The target was the nitrate/nitrite transporter NrtS from Kordiimonas.

Target sequence: MDKGDHDPSVWELLTARATVRRATRVGLIVGTVLVTINQWEAVSGDAPFDVLKVILTYMVPYCVSSYSAVMAYLEFNKPNTD

Starting nanobody, numbered sequentially along the chain: DVQLVESGGGLVQPGGSLRLSCAASGRTSDIYAMGWFRQAPGKAREFVVAIFDSGMIVDAVSLEGRFTISRDNAKNTVYLQINSLRPEDTAVYYCASRAAYIDDDSGELKDERYWGQGTLVTVSS

All structures and binding effects described here were computed, and only experiment could confirm them.

## Positions 59 and 109

The starting nanobody served as the first template, the best design so far. The first variant had threonine in place of Asp59 in CDR2 and valine in place of Leu109 in CDR3. Asp59 had rested against the target's Ala18 and hydrogen-bonded to its backbone, while Leu109 only grazed the target's Thr81. The modelled interface deteriorated sharply, and no reliable binding arrangement emerged. Loss of the aspartate's hydrogen bond was a plausible cause, although the replacements were not separated.

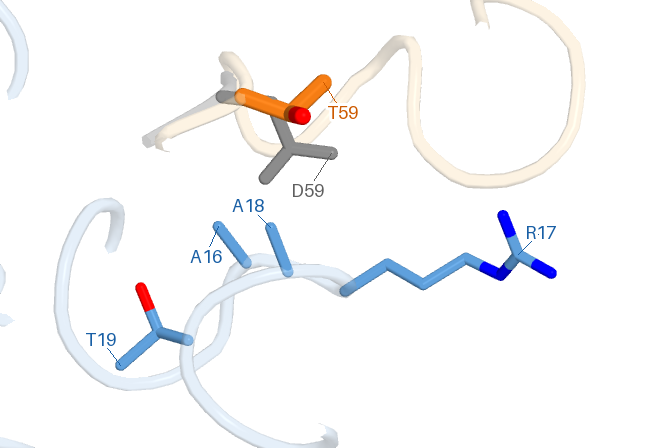
Threonine (orange) in place of Asp59 (gray), laid onto the template's pose, with target residues Ala16 to Thr19 (blue). Here and below, any dashes link polar atoms that lie close in one sampled model; only those that persist from model to model count as bonds in the text.

## Position 32

Histidine was placed in CDR1 instead of Tyr32, which had packed against and hydrogen-bonded to the target's Glu75. This variant was inferior by the score. His32 kept the packing without the hydrogen bond. Elsewhere, the binder's Glu46 and Val58 gained contacts while its Met56 and Ala96 lost some, so the cause could not be traced to any one interaction.

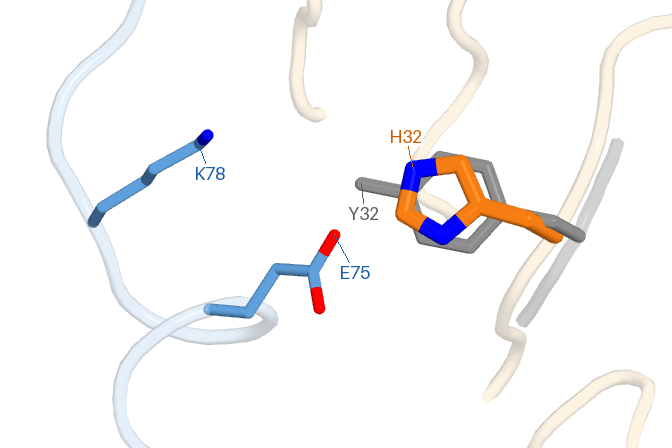
Histidine in place of Tyr32, with target Glu75 and Lys78.

## Positions 56 and 110

The next variant combined glutamine in place of Met56 (CDR2) with arginine in place of Lys110 (CDR3). The methionine had lain across the target's Arg22, Ser68, Ala69 and Ala72, and the lysine had brushed Thr81 and Asp82 in its C-terminal tail. The variant was predicted to bind better and became the template. Gln56 stayed against Arg22 and hydrogen-bonded to Ser68, Arg110 remained peripheral, and the binder's Val58 now met the target's Tyr73. An amide may have suited this partly polar patch better than methionine, though neither replacement was tested alone.

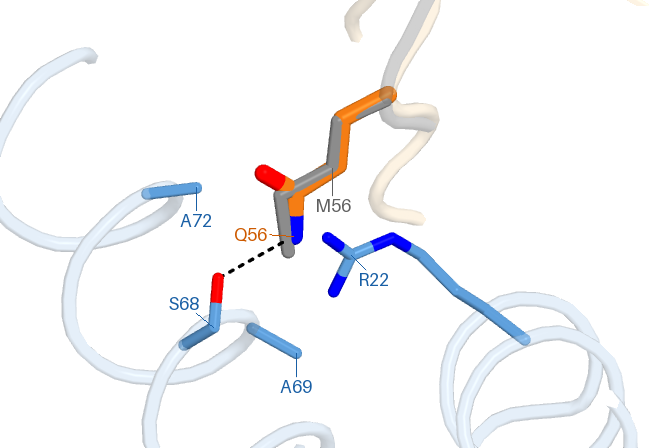
Glutamine in place of Met56, with target Arg22, Ser68, Ala69 and Ala72.

## Positions 58 and 110

Arginine was introduced in place of Val58, which had packed against the target's Tyr73, together with tyrosine in place of Arg110, which lay loosely by the tail. By the model, the variant was far less likely to bind, and it could not be placed with confidence. A long, charged side chain was probably ill suited to the largely nonpolar surface facing position 58, but the tyrosine may also have contributed.

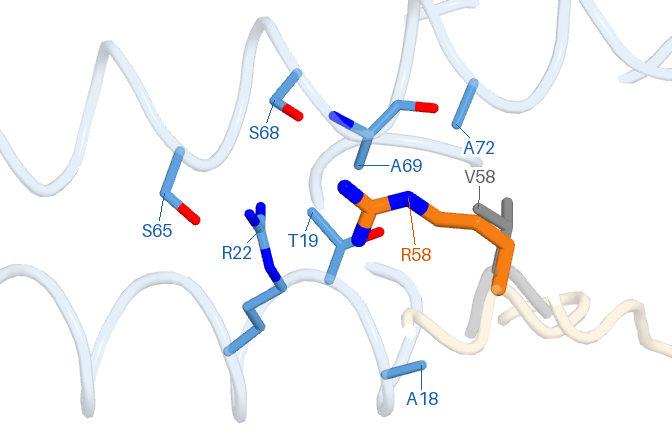
Arginine in place of Val58, laid onto the template's pose, with target residues including Ala18, Arg22, Ala69 and Ala72.

## Position 52

Tyrosine in place of Phe52 added a hydroxyl to a CDR2 ring that had packed against the target's Ala72, Glu75 and Phe76. The modelled interface deteriorated. Tyr52 hydrogen-bonded to the backbone of Ala72 and Phe76 but packed only against Ala72, and the binder's Arg45 lost its salt bridges to the target's Asp2 and Asp5. The new hydrogen bonds apparently did not make up for the packing of phenylalanine.

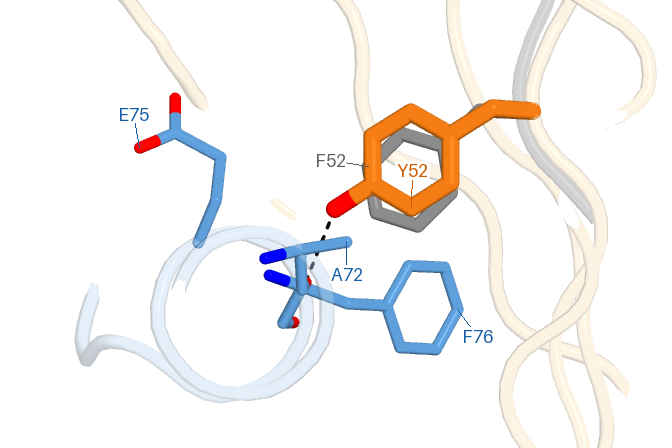
Tyrosine in place of Phe52, with target Ala72, Glu75 and Phe76.

## Positions 52 and 58

Methionine in place of Phe52 was paired with leucine in place of Val58, altering the side chains that had covered the target's Ala72, Glu75 and Phe76 and its Tyr73, respectively. Binding was predicted to be worse. Leu58 reached Ala69 and Ala72 as well as Tyr73, but Met52 retained only Ala72, and the binder's Arg45 and Ala96 also lost contacts. As with tyrosine, poorer coverage of Phe76 was a possible explanation, although leucine's share was unknown.

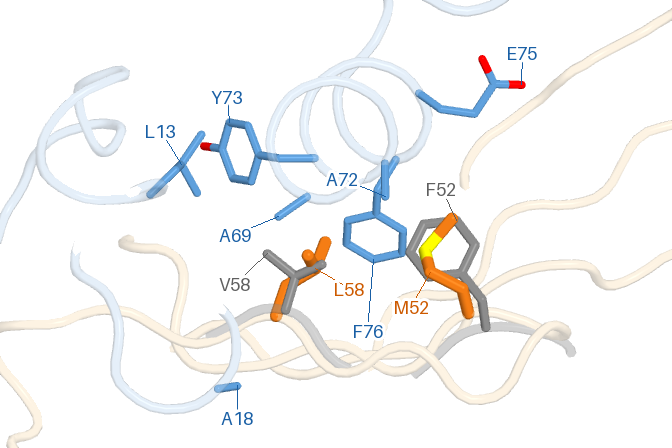
Methionine in place of Phe52 and leucine in place of Val58, with target residues including Ala69, Ala72, Tyr73 and Phe76.

## Positions 56 and 111

This variant carried asparagine in place of Gln56 and proline in place of Asp111. Gln56 had contacted the target's Arg22 and Ser68. Asp111, in CDR3, had sat near the target's Glu75, formed a salt bridge with Lys78 and hydrogen-bonded through its backbone to Thr81. The result was far inferior by the score, with no dependable pose. Proline lacks both a charge and a backbone NH, and asparagine may have been too short to reach Ser68, so either could have been responsible.

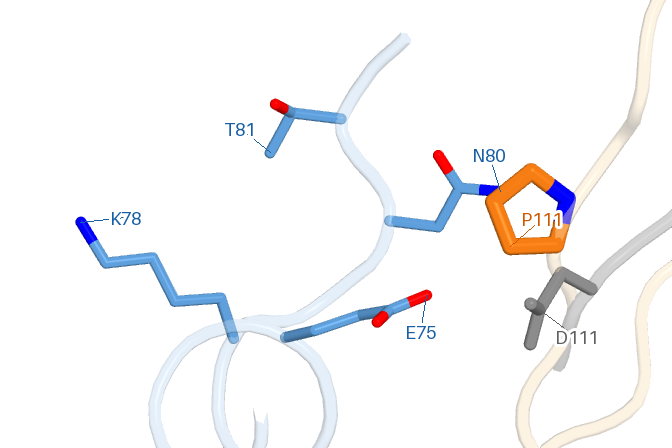
Proline in place of Asp111, with target Glu75, Lys78, Asn80 and Thr81.

## Position 56

Aspartate in place of Gln56 brought a negative charge to the position that had packed against the target's Arg22 and hydrogen-bonded to Ser68. The variant was predicted to bind much worse, and its placement was uncertain. Since methionine and glutamine had both been accommodated, the site seemed to prefer a longer, uncharged side chain despite the neighbouring arginine.

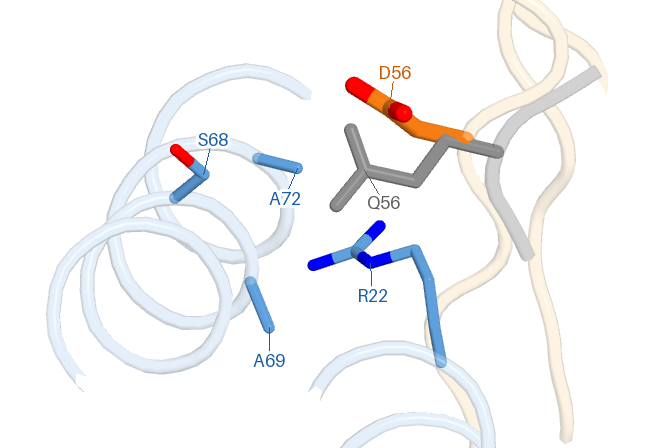
Aspartate in place of Gln56, with target Arg22, Ser68, Ala69 and Ala72.

## Position 35

Arginine was put in place of Gly35, a CDR1 residue in marginal contact with the target's Phe76. The modelled interface deteriorated severely, leaving no credible arrangement. The binder's Ala33, Phe37, Phe47 and Ala50 surrounded Phe76, and a bulky, charged side chain probably crowded this hydrophobic pocket.

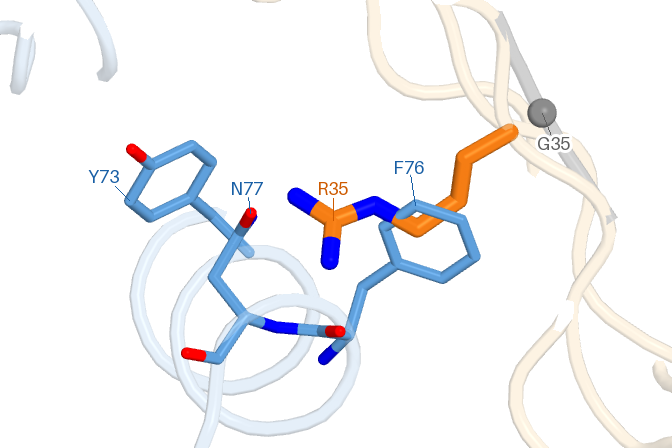
Arginine in place of Gly35, laid onto the template's pose, with target Tyr73, Phe76 and Asn77.

## Positions 112 and 113

Two CDR3 replacements were made together: arginine in place of Glu112 and glutamine in place of Arg113. Glu112 had rested against the target's Asn80. Arg113 had formed a salt bridge with the target's Asp2 and hydrogen bonds with Phe76, Asn77 and Asn80. The variant was superior by the score and was adopted as the template.

Arg112 kept the contact with Asn80 and added a salt bridge to the target's Asp82. Gln113 hydrogen-bonded to the backbone of the target's Met1 and Phe76 and retained the link to Asn80, while the binder's Phe37 gained contact with Met1. Moving the positive charge towards the acidic end of the tail may have helped, but the gain could be assigned only to the pair.

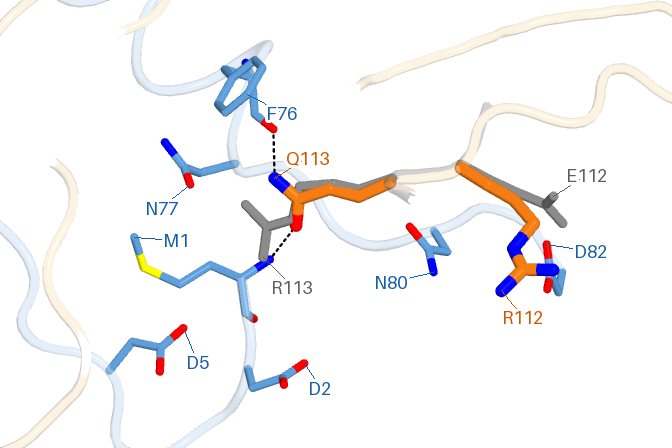
Arginine in place of Glu112 and glutamine in place of Arg113, with target residues including Met1, Asp2, Phe76, Asn80 and Asp82.

## Position 109

Tyrosine was tried in place of Leu109, whose backbone now hydrogen-bonded to the target's Thr81. Predicted binding was essentially unchanged, and the template was retained. Tyr109 only skimmed Thr81, and the salt bridges from the binder's Arg45 and Arg112 to the target's Asp2 and Asp82 were lost. These contacts with the chain ends thus appeared individually dispensable.

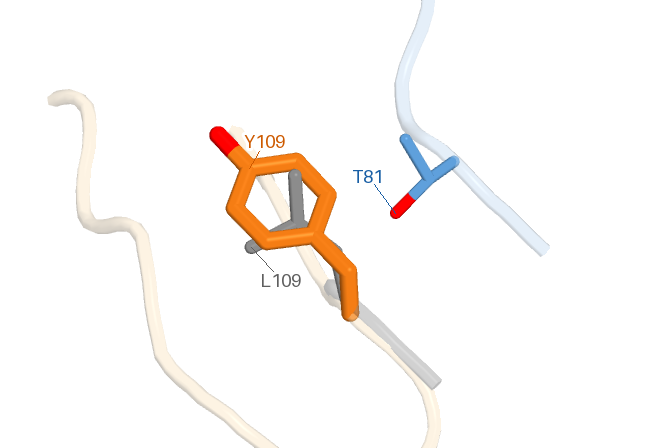
Tyrosine in place of Leu109, with target Thr81.

## Position 32 revisited

Glycine in place of Tyr32 removed the side chain that had packed against and hydrogen-bonded to the target's Glu75. The modelled interface improved, and this variant became the template. Gly32 made no persistent contact, but the binder's Arg98 and Gln113 gained hydrogen bonds to the target's Pro79 backbone and Asn77, respectively. Its Phe37, Phe52 and Val58 lost some packing. The tyrosine's hydrogen bond was therefore not essential. Removing the ring, which histidine had not done, perhaps let CDR3 settle differently against the target.

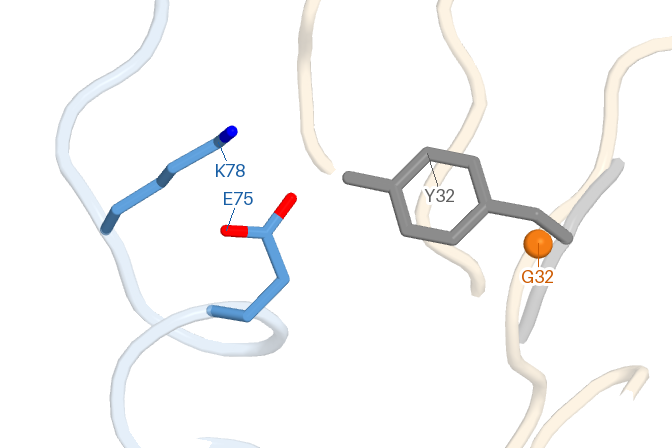
Glycine in place of Tyr32, with target Glu75 and Lys78.

## Positions 58 and 109

Lysine in place of Val58 was combined with phenylalanine in place of Leu109. The valine had lightly touched the target's Leu13, Ala18, Ala69, Ala72 and Tyr73, and the leucine's backbone had bonded to its Thr81. The model rated binding as much less likely and found no convincing pose. Because position 109 had tolerated tyrosine, suspicion fell on the lysine, which, like the earlier arginine, put a charge against a nonpolar surface.

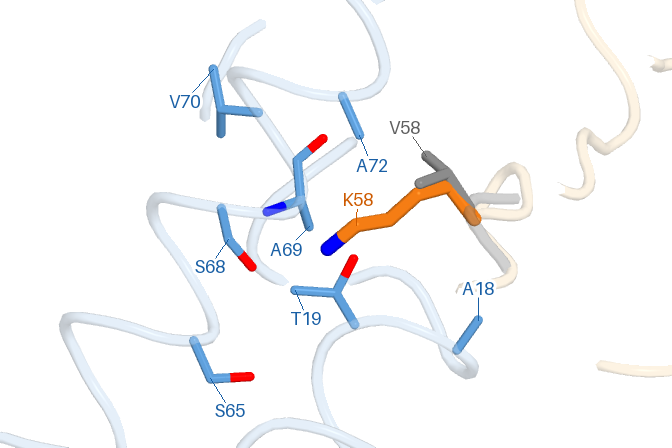
Lysine in place of Val58, laid onto the template's pose, with target residues including Ala18, Ser68, Ala69 and Ala72.

## Position 111

Asparagine in place of Asp111 neutralised a side chain that had paired with the target's Lys78 while lying near the like-charged Glu75. The variant was predicted to bind worse. Asn111 hydrogen-bonded to Glu75 and kept the backbone bonds to Thr81, but the salt bridge disappeared, and the binder's Arg98 and Leu109 lost hydrogen bonds to the tail. Attraction to Lys78 seemed to outweigh any repulsion from Glu75.

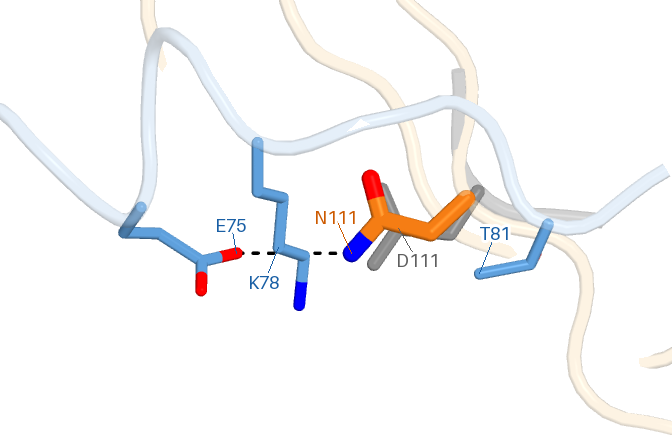
Asparagine in place of Asp111, with target Glu75, Lys78 and Thr81.

## Position 56 revisited

Aspartate in place of Gln56 was examined on the current template, where the glutamine still contacted the target's Arg22 and Ser68. By the score, it was markedly inferior. Asp56 did form a salt bridge with Arg22, but it gave up the packing and the hydrogen bond to Ser68. Reach and fit apparently mattered more here than complementary charge.

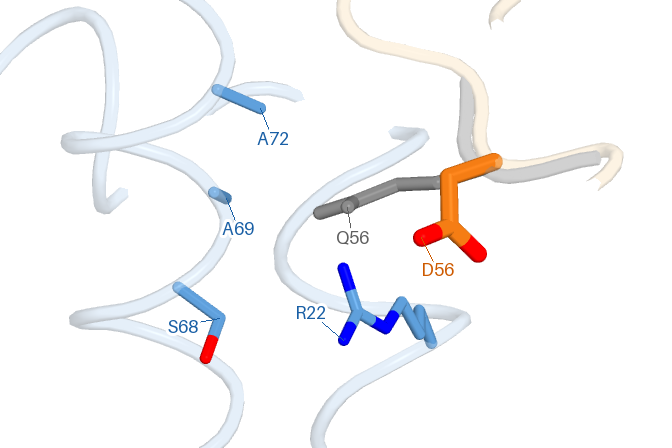
Aspartate in place of Gln56, with target Arg22, Ser68, Ala69 and Ala72.

## Positions 59 and 97

Alanine in place of Asp59 was accompanied by threonine in place of Ser97 in CDR3. Asp59 had packed against the target's Ala18 and bonded to its backbone, whereas Ser97 had scarcely reached its Phe76. Predicted binding was far worse, and no trustworthy pose was obtained. The similar result with threonine at position 59 suggested that the aspartate was an anchor, although it was never replaced alone.

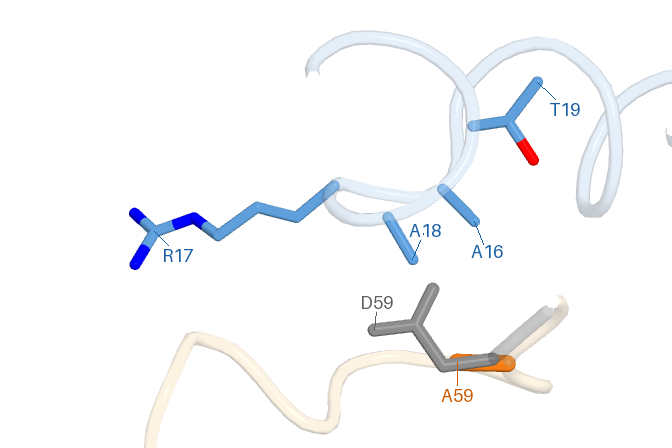
Alanine in place of Asp59, laid onto the template's pose, with target residues Ala16 to Thr19.

## The resulting design

The best design carried Gly32, Gln56, Arg110, Arg112 and Gln113. It was predicted to bind far better than the starting nanobody, and its interface was modelled with confidence.

Final sequence: DVQLVESGGGLVQPGGSLRLSCAASGRTSDIGAMGWFRQAPGKAREFVVAIFDSGQIVDAVSLEGRFTISRDNAKNTVYLQINSLRPEDTAVYYCASRAAYIDDDSGELRDRQYWGQGTLVTVSS

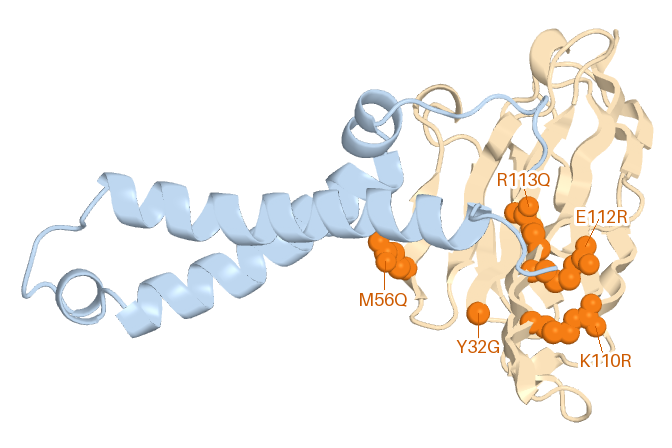
The final complex, with the target in pale blue, the binder in pale orange and the side chains that differ from the start as orange spheres.

The predictions favoured a hydrophobic pocket for the target's Phe76, formed by the binder's Ala33, Phe37, Phe47, Ala50 and Phe52, with glycine at position 35. In CDR2, they favoured designs with glutamine at 56 facing the target's Arg22 and Ser68, valine at 58, and aspartate at 59 bonding to the backbone of its Ala18. The target's tail was best matched by the binder's Asp111 opposite Lys78, Arg110 and Arg112 near Asp82, and hydrogen bonds from Arg98 and Gln113. Framework Arg45 paired with the target's Asp2 and Asp5. Position 32 did best without a side chain, while 109 accepted leucine or tyrosine.

The model disfavoured arginine at 35, a hydroxyl on the ring at 52, aspartate at 56 and loss of the charge at 111. Evidence from paired replacements also argued against a positive charge at 58 and against removing Asp59.